Student: The target is a PqqD family protein from Paenibacillus.

Target sequence: MITEQTAYRCKPDAETMELDGEWAVLNPETCTITKLNELGGLIWTRLRRDEPMTAIVRAIQDEYEVPVEVAAADIARFVESLVAVGLLETSGARG

Starting antibody Fv: VH: EVQLVQSGAEVKKPGESLRISCKGSGYTFTDYLIEWVRQMPGKGLEWMGDIDPEDSDITYSPSFQGHVTISADKSISTAYLQWSSLKASDTAMYYCARSNPALRGMGFYWGQGTLVTVSS VL: DIVMTQTPLSLPVTPGEPASISCKSSQSLLSSNGFFQLLTWYLQKPGQSPQLLIYWADVQFSGVPDRFSGSGSGTDFTLKISRVEAEDVGVYYCQNNLQIPVTFGQGTKLEIK

Co-folded model of the target and the binder:
């Protein structure tokens, strides 16, 4: 899902670009760019809209024909990765 | 299709050894954990521990540490639960379940159970 | 160890009526990243292995009827059945997935009265 990070001078706002099913997300706090594949982009855009986990699981199942457990595991791993690179903030905590 | 098939029921005497098995099929065995769960007669579920068959990383519940041995043979997609010396209090149904490492402990697939009866 | 306390332990229900089962944990089950309530619900029908109903406190597993729903956060969780059917008979368990050891509630036996 996350494939590459590169450091840049950042803007204050995070920005998302989609190109040919791949995504680039700028983290303004670290001035880095994170590349996401198609699945990562699907999860990312829905998390940013505060969609419930039930909806995100179903979106993955609709797109990829995978078991619920696989979709849930992908979401769990992806959330951890995004928090680790600073693209998601945890609810009720600023760390 | 994902299946976990456990070895058959056992009737044993106190002091005997026993190894029961859980064979996974329909998936890549080393990609998932095997959880072991005990259910004593008329009682609830108790987590015993789990194993990652990829590297044989084992975690025991403190209640079972030193009382059972969890192992796996990834070449035949099989996990094991073993006692060196059974006690009457080991009489129970034993389940294996498969969980994703990212969803540890969540049993999305279960074996049929192995009834172990230990009586003098 | 996280202690999981279910109430009630026995739940007689008339078919077609709703049912509600409470599960309380001795500490919060919110994941360290803050995005998941690590609480799972199972049903064990008579003579069968447990089956997963709800994970992350409120997400239904595939094939689970819509009459089953989960809710709650932190330390207080609820499983609801909007209209109990005869096939819903069995023992319901909640499970902590936040910490090792993984722990279960004592079980709630749902029976048709």
């Amino acid at each position: 899902m996350i494939t590459e990070q590169t450091a840049y001078r950042c803007k204050p706002d995070a920005e998302t670009m989609e190109l040919d099913g791949e995504w680039a997300v700028l983290n303004p706090e670290t001035c880095t760019i994170t590349k996401l594949n198609e699945l990562g982009g699907l999860i990312w855009t829905r998390l940013r809209r505060d969609e419930p986990m039930t909806a995100i699981v179903r979106a993955i199942q609709d797109e990829y024909e995978v078991p619920v457990e696989v979709a849930a595991a992908d979401i769990a791993r992806f959330v951890e990765s995004l928090v680790a690179v600073g693209l998601l903030e945890t609810s009720g905590a600023r760390g | 299709e994902v299946q976990l098939v456990q070895s058959g029921a056992e009737v044993k005497k106190p002091g005997e050894s026993l190894r029961i098995s859980c064979k996974g099929s329909g998936y890549t065995f080393t990609d998932y954990l095997i959880e072991w769960v005990r259910q004593m007669p008329g009682k609830g579920l108790e987590w015993m521990g789990d194993i990652d068959p990829e590297d044989s990383d084992i975690t025991y519940s403190p209640s079972f540490q030193g009382h059972v041995t969890i192992s796996a043979d990834k070449s035949i997609s099989t996990a094991y639960l073993q006692w060196s010396s059974l006690k009457a209090s080991d009489t129970a149904m034993y389940y294996c379940a498969r969980s994703n490492p990212a969803l540890r402990g969540m049993g999305f697939y279960w074996g049929q159970g192995t009834l172990v009866t230990v009586s003098s | 160890d996280i202690v999981m306390t279910q109430t009630p332990l026995s739940l007689p229900v008339t078919p077609g009526e709703p049912a509600s089962i409470s599960c309380k944990s001795s500490q919060s089950l919110l994941s360290s990243n803050g995005f998941f309530q690590l609480l799972t619900w199972y049903l064990q029908k008579p003579g069968q292995s447990p089956q997963l109903l709800i994970y992350w406190a409120d997400v239904q597993f595939s094939g689970v009827p819509d009459r089953f729903s989960g809710s709650g956060s932190g330390t207080d969780f609820t499983l609801k059945i909007s209209r109990v059917e005869a096939e819903d008979v069995g023992v319901y368990y909640c499970q902590n997935n936040l910490q090792i050891p993984v722990t279960f509630g004592q079980g709630t036996k749902l029976e048709i009265k």

Tutor: All structures and outcomes here are computed rather than measured, so real binding may differ.

Student: Numbering each chain sequentially, light-chain Tyr55 is a framework residue resting against target Val68 and Ala72. Is Tyr55Arg predicted to bind more strongly than the starting design?

Tutor: No, far more weakly. No reliable bound arrangement emerges, probably because a flexible, charged side chain covers this nonpolar patch poorly.

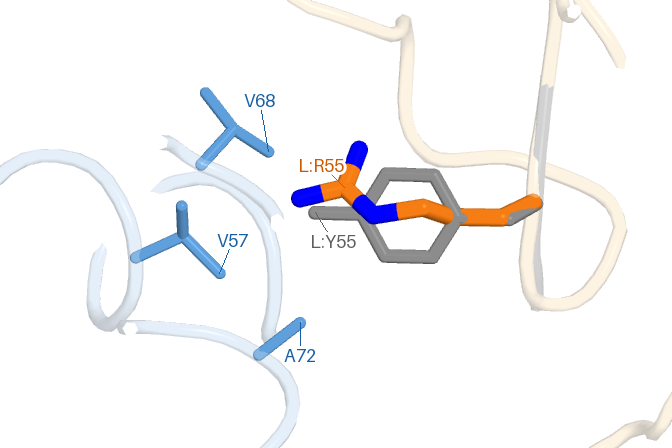
Light-chain Tyr55Arg overlaid on the earlier pose near target Val68 and Ala72, with the old side chain gray, the new one orange and the target blue. Only one of the repeated predictions is pictured each time, with dashes for its possible hydrogen bonds; the description keeps to bonds found in a majority of the models.

Student: Light-chain Phe36, in CDR-L1, contacts target Met53, Ile75, Ala76 and Val79. Does Phe36Val raise predicted binding?

Tutor: It doesn't; it lowers it sharply, leaving the pose uncertain. Valine is hydrophobic too, but likely too short to span this patch.

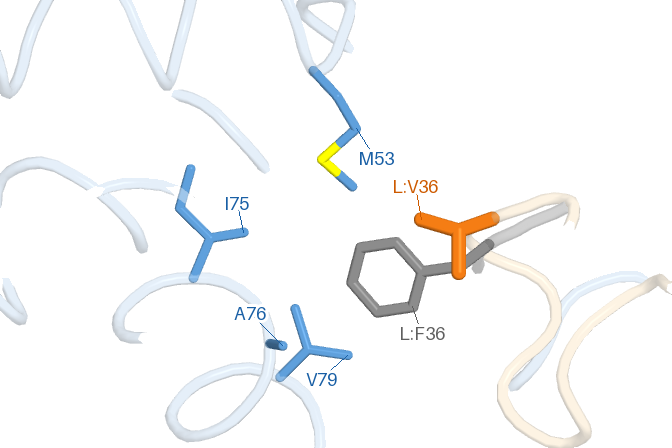
Light-chain Phe36Val overlaid on the earlier pose, with target Met53, Ile75, Ala76 and Val79.

Student: Heavy-chain Asn100, in CDR-H3, lies against target Glu69, makes a backbone hydrogen bond with it, and also hydrogen-bonds to target Arg77. How would you categorise Asn100Phe's predicted effect?

Tutor: Strongly affinity-reducing, with no dependable pose. Phenylalanine's ring cannot replace the hydrogen bond to Arg77 and may crowd this polar spot.

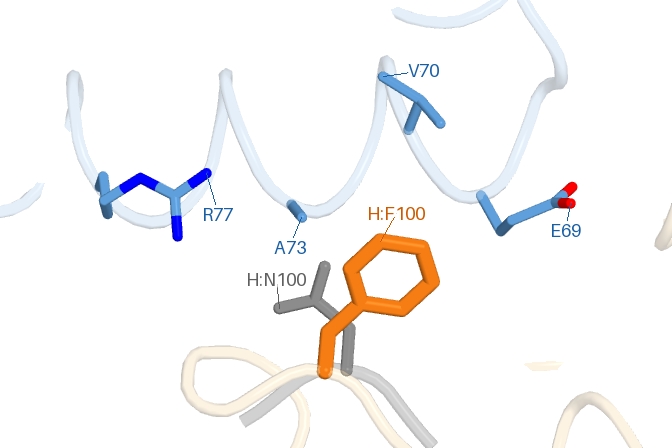
Heavy-chain Asn100Phe with target Glu69, Ala73 and Arg77.

Student: Heavy-chain Phe108, also in CDR-H3, leans on target Glu69. Does Phe108His sort as a predicted stronger binder, weaker binder or no change?

Tutor: A much weaker binder, whose placement is unclear. The smaller, more polar ring may pack less well against the glutamate's carbon chain or within the antibody.

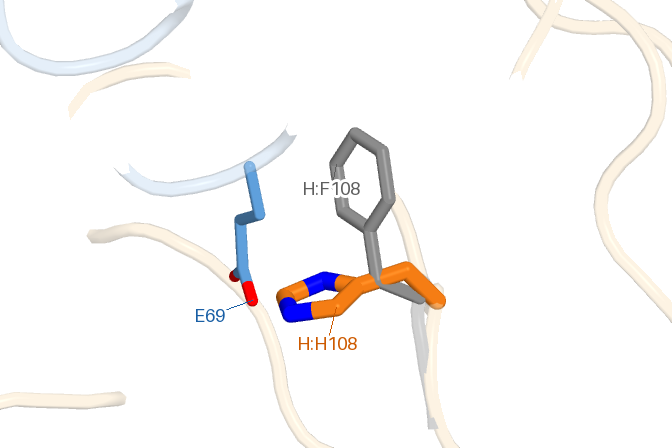
Heavy-chain Phe108His overlaid on the earlier pose, with target Glu69.

Student: Its neighbour, heavy-chain Tyr109, only grazes target Glu69. What's the computed verdict on Tyr109Phe?

Tutor: Indifferent: no real change. Phenylalanine brushes Glu69 just as lightly, suggesting the hydroxyl adds little here. The starting design remains the best so far.

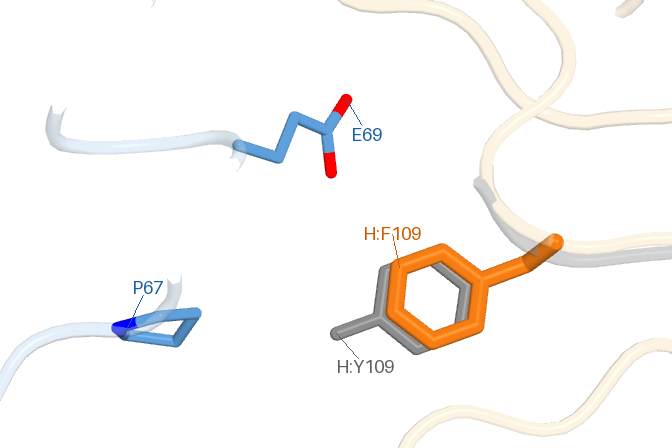
Heavy-chain Tyr109Phe with target Pro67 and Glu69.

Student: Light-chain Phe35, in CDR-L1, sits against target Val79 and Leu88. Is Phe35Val predicted to be a stronger binder?

Tutor: No, far weaker, and the complex cannot be placed with confidence. In this design, shortening the side chain may sacrifice needed hydrophobic contact.

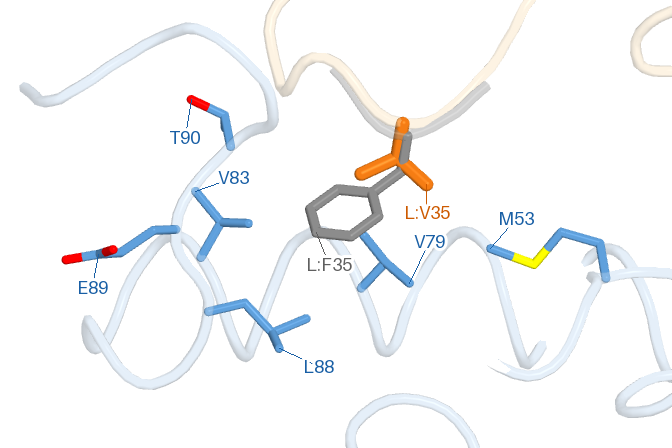
Light-chain Phe35Val overlaid on the earlier pose, with target Val79, Val83 and Leu88.

Student: Return to heavy-chain Phe108, against target Glu69. Does Phe108Asn raise predicted binding?

Tutor: It doesn't; binding drops steeply, with no trustworthy pose. Together with histidine, that suggests this position needs nonpolar bulk, despite its charged neighbour.

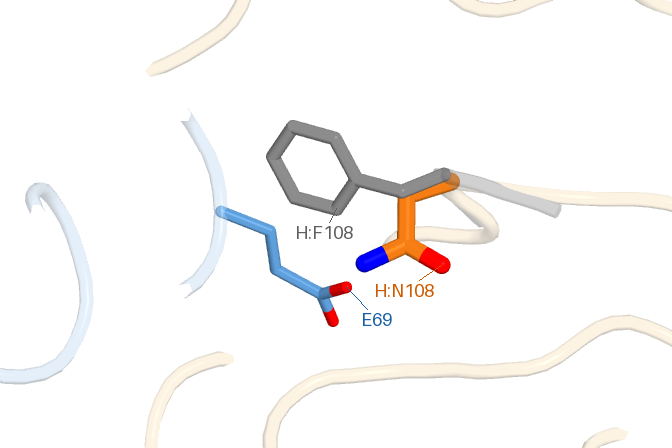
Heavy-chain Phe108Asn overlaid on the earlier pose, with target Glu69.

Student: Light-chain Leu38, in CDR-L1, has no consistent contact with the target. Which predicted category fits Leu38Glu?

Tutor: Strongly affinity-reducing, with the pose unresolved. Target contacts don't explain this; perhaps the charge disturbs the packing that supports the loop.

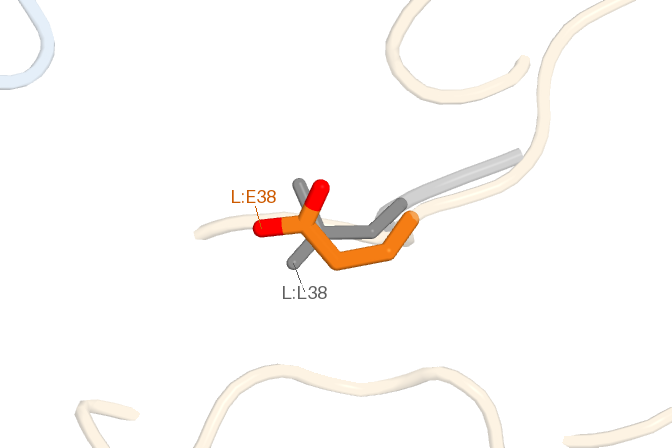
Light-chain Leu38Glu overlaid on the earlier pose, with no target residue close enough to draw.

Student: Heavy-chain Pro101, in CDR-H3, also lacks a lasting target contact. Which bin does the prediction give Pro101Ile: stronger, weaker or no change?

Tutor: Much weaker, with no convincing bound arrangement. Again the contacts offer no explanation, though proline's rigidity may hold neighbouring binding residues in place.

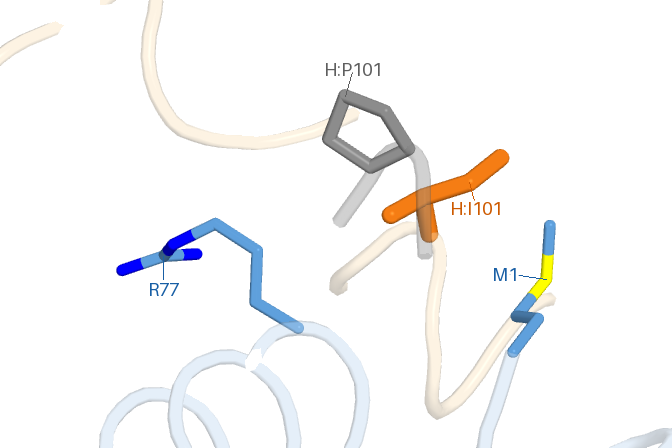
Heavy-chain Pro101Ile with target Met1 and Arg77.

Student: Back to light-chain Tyr55, over target Val68 and Ala72. What's the computed verdict on Tyr55Glu?

Tutor: Unfavorable: far weaker binding and an uncertain pose. Both charges fare badly here, so the patch probably prefers an uncharged ring.

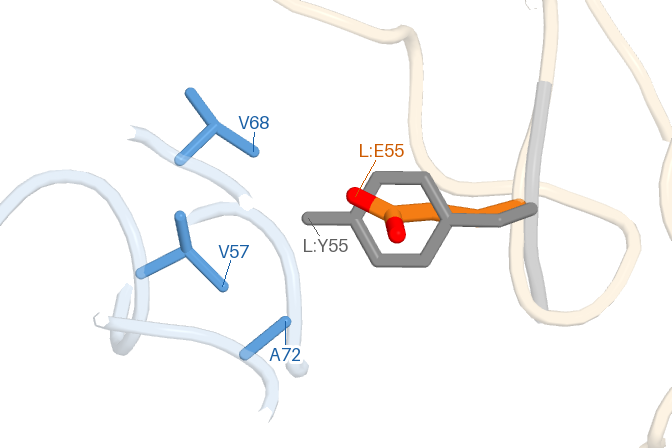
Light-chain Tyr55Glu overlaid on the earlier pose, with target Val68 and Ala72.

Student: Heavy-chain Asn100 hydrogen-bonds to target Glu69 and Arg77. Is Asn100Asp predicted to bind more strongly than the best design so far?

Tutor: Yes, more strongly, and it is carried forward. Aspartate keeps the backbone hydrogen bond and packing with Glu69, adds contact with target Ala73, and forms a salt bridge with Arg77. The likely advantage is a complementary charge in nearly the same shape, where phenylalanine offered neither.

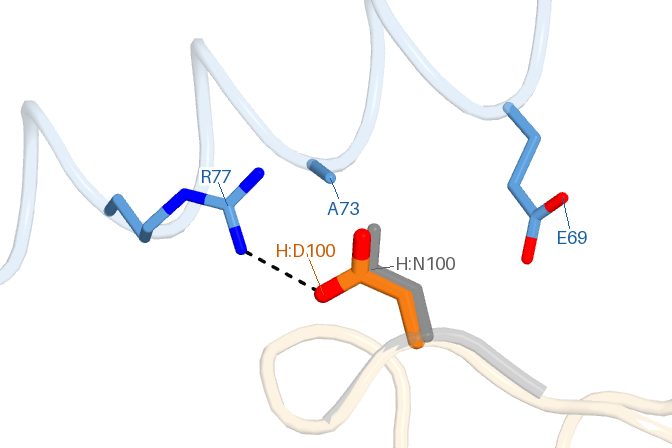
Heavy-chain Asn100Asp with target Glu69, Ala73 and Arg77.

Student: With heavy-chain Asp100 in place, light-chain Phe35 contacts target Tyr8, Arg9, Leu47, Met53, Val79 and Leu88. Does Phe35Val raise predicted binding in this round?

Tutor: It does, giving a new best design so far that carries both mutations. Valine gives up Arg9 and Leu47 but keeps Tyr8, Met53, Val79 and Leu88. The contacts don't explain why the same mutation did so badly earlier. Possibly the new salt bridge anchors the complex enough for a compact side chain to settle here.

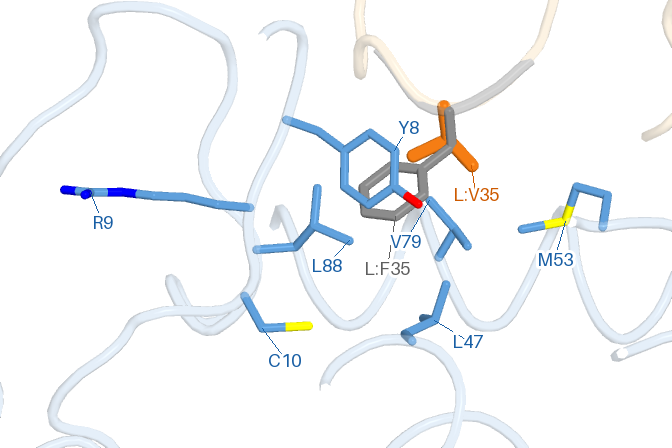
Light-chain Phe35Val with target Tyr8, Arg9, Leu47, Met53, Val79 and Leu88.

Student: Heavy-chain Arg98, in CDR-H3, forms a salt bridge with target Glu69. How would you categorise Arg98Tyr's predicted effect?

Tutor: Affinity-reducing. Tyrosine hardly reaches Glu69, and heavy-chain Asp100 loses its backbone hydrogen bond to that residue. Heavy-chain Tyr109 now packs against Glu69 and hydrogen-bonds to it, but that apparently cannot make up for the losses. Arginine stays.

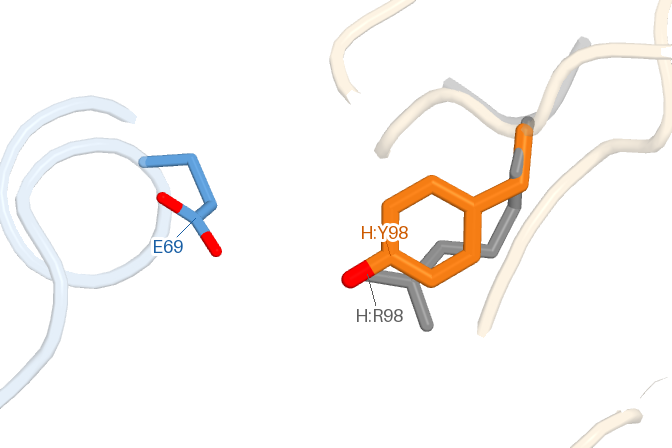
Heavy-chain Arg98Tyr with target Glu69.

Student: Light-chain Val35 nestles against target Tyr8, Met53, Val79 and Leu88. Is Val35Ser computed to be stronger, weaker or unchanged?

Tutor: Far weaker. Serine only skims target Ala7, Tyr8, Val79 and Leu88, although heavy-chain Phe108 gains contact with target Val68. Serine is probably too small and polar to fill this hydrophobic site.

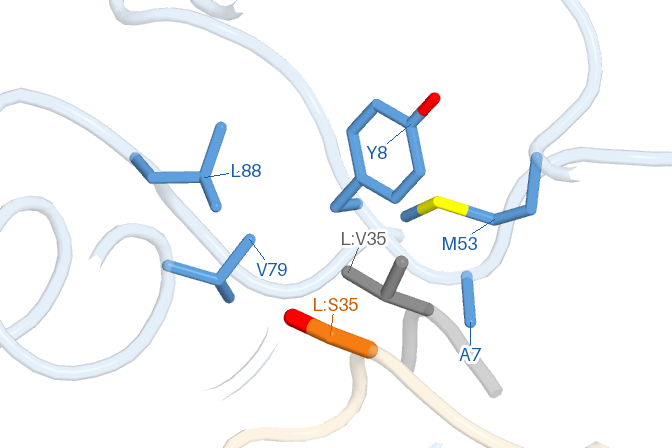
Light-chain Val35Ser with target Ala7, Tyr8, Met53, Val79 and Leu88.

Student: Heavy-chain Leu103, in CDR-H3, covers target Ala72 and Ala73. What's the computed verdict on Leu103Arg?

Tutor: Unfavorable: much weaker binding, without a reliable pose. The alanines form a nonpolar stretch of helix that likely suits leucine better than a long, charged side chain.

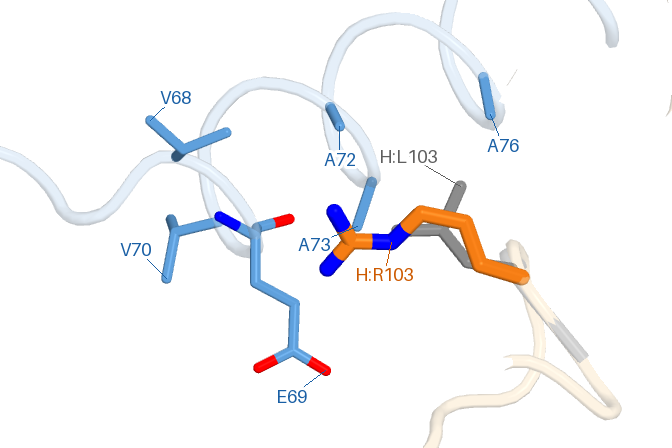
Heavy-chain Leu103Arg overlaid on the earlier pose, with target Glu69, Ala72 and Ala73.

Student: Take light-chain Val35 again, against target Tyr8, Met53, Val79 and Leu88. Is Val35Pro predicted to beat the best design so far?

Tutor: No, it is far weaker. Proline keeps only Tyr8, and light-chain Asn33 loses its hydrogen bond to target Glu80. Proline's constrained backbone may reshape the loop, so being compact and nonpolar seems insufficient.

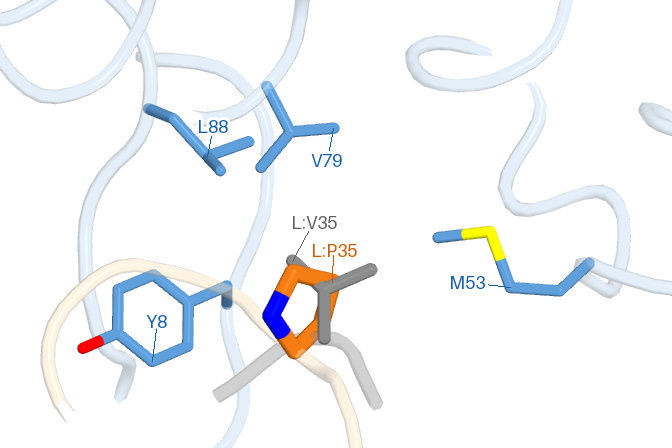
Light-chain Val35Pro with target Tyr8, Met53, Val79 and Leu88.

Student: Which design is best overall?

Tutor: The one with heavy-chain Asn100Asp + light-chain Phe35Val. It is predicted to bind far better than the start, with a confidently modelled interface.

Its sequence is: VH: EVQLVQSGAEVKKPGESLRISCKGSGYTFTDYLIEWVRQMPGKGLEWMGDIDPEDSDITYSPSFQGHVTISADKSISTAYLQWSSLKASDTAMYYCARSDPALRGMGFYWGQGTLVTVSS VL: DIVMTQTPLSLPVTPGEPASISCKSSQSLLSSNGVFQLLTWYLQKPGQSPQLLIYWADVQFSGVPDRFSGSGSGTDFTLKISRVEAEDVGVYYCQNNLQIPVTFGQGTKLEIK

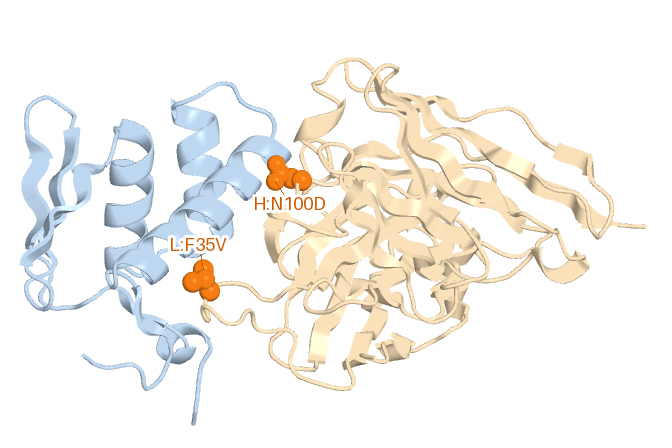
The whole final complex, with the target pale blue, the binder pale orange and the side chains that differ from the start as orange spheres.

Student: What does this target want from a binder?

Tutor: The predictions favor hydrophobic cover across its helical face, with matching charges alongside. Heavy-chain Arg98 pairs with target Glu69, and heavy-chain Asp100 with target Arg77. Heavy-chain Phe108 supplies a nonpolar ring against Glu69, while heavy-chain Leu103 covers target Ala72 and Ala73.

Light-chain Tyr55 gives an aromatic lid to target Val68 and Ala72, and light-chain Phe36 spans target Met53, Ile75, Ala76 and Val79. At light-chain position 35, valine is favored, but only alongside heavy-chain Asp100. Light-chain Asn33, Trp56, Val59 and Phe61 and heavy-chain Ala102 also make contact, though no round tests them.

The predictions argue against charges on the nonpolar patches, shrinking light-chain Phe36, small polar replacements for heavy-chain Phe108, serine or proline at light-chain position 35, and aromatic rings in place of the salt-bridging residues. They also favor keeping light-chain Leu38 and heavy-chain Pro101, which may support the loops without steadily touching the target.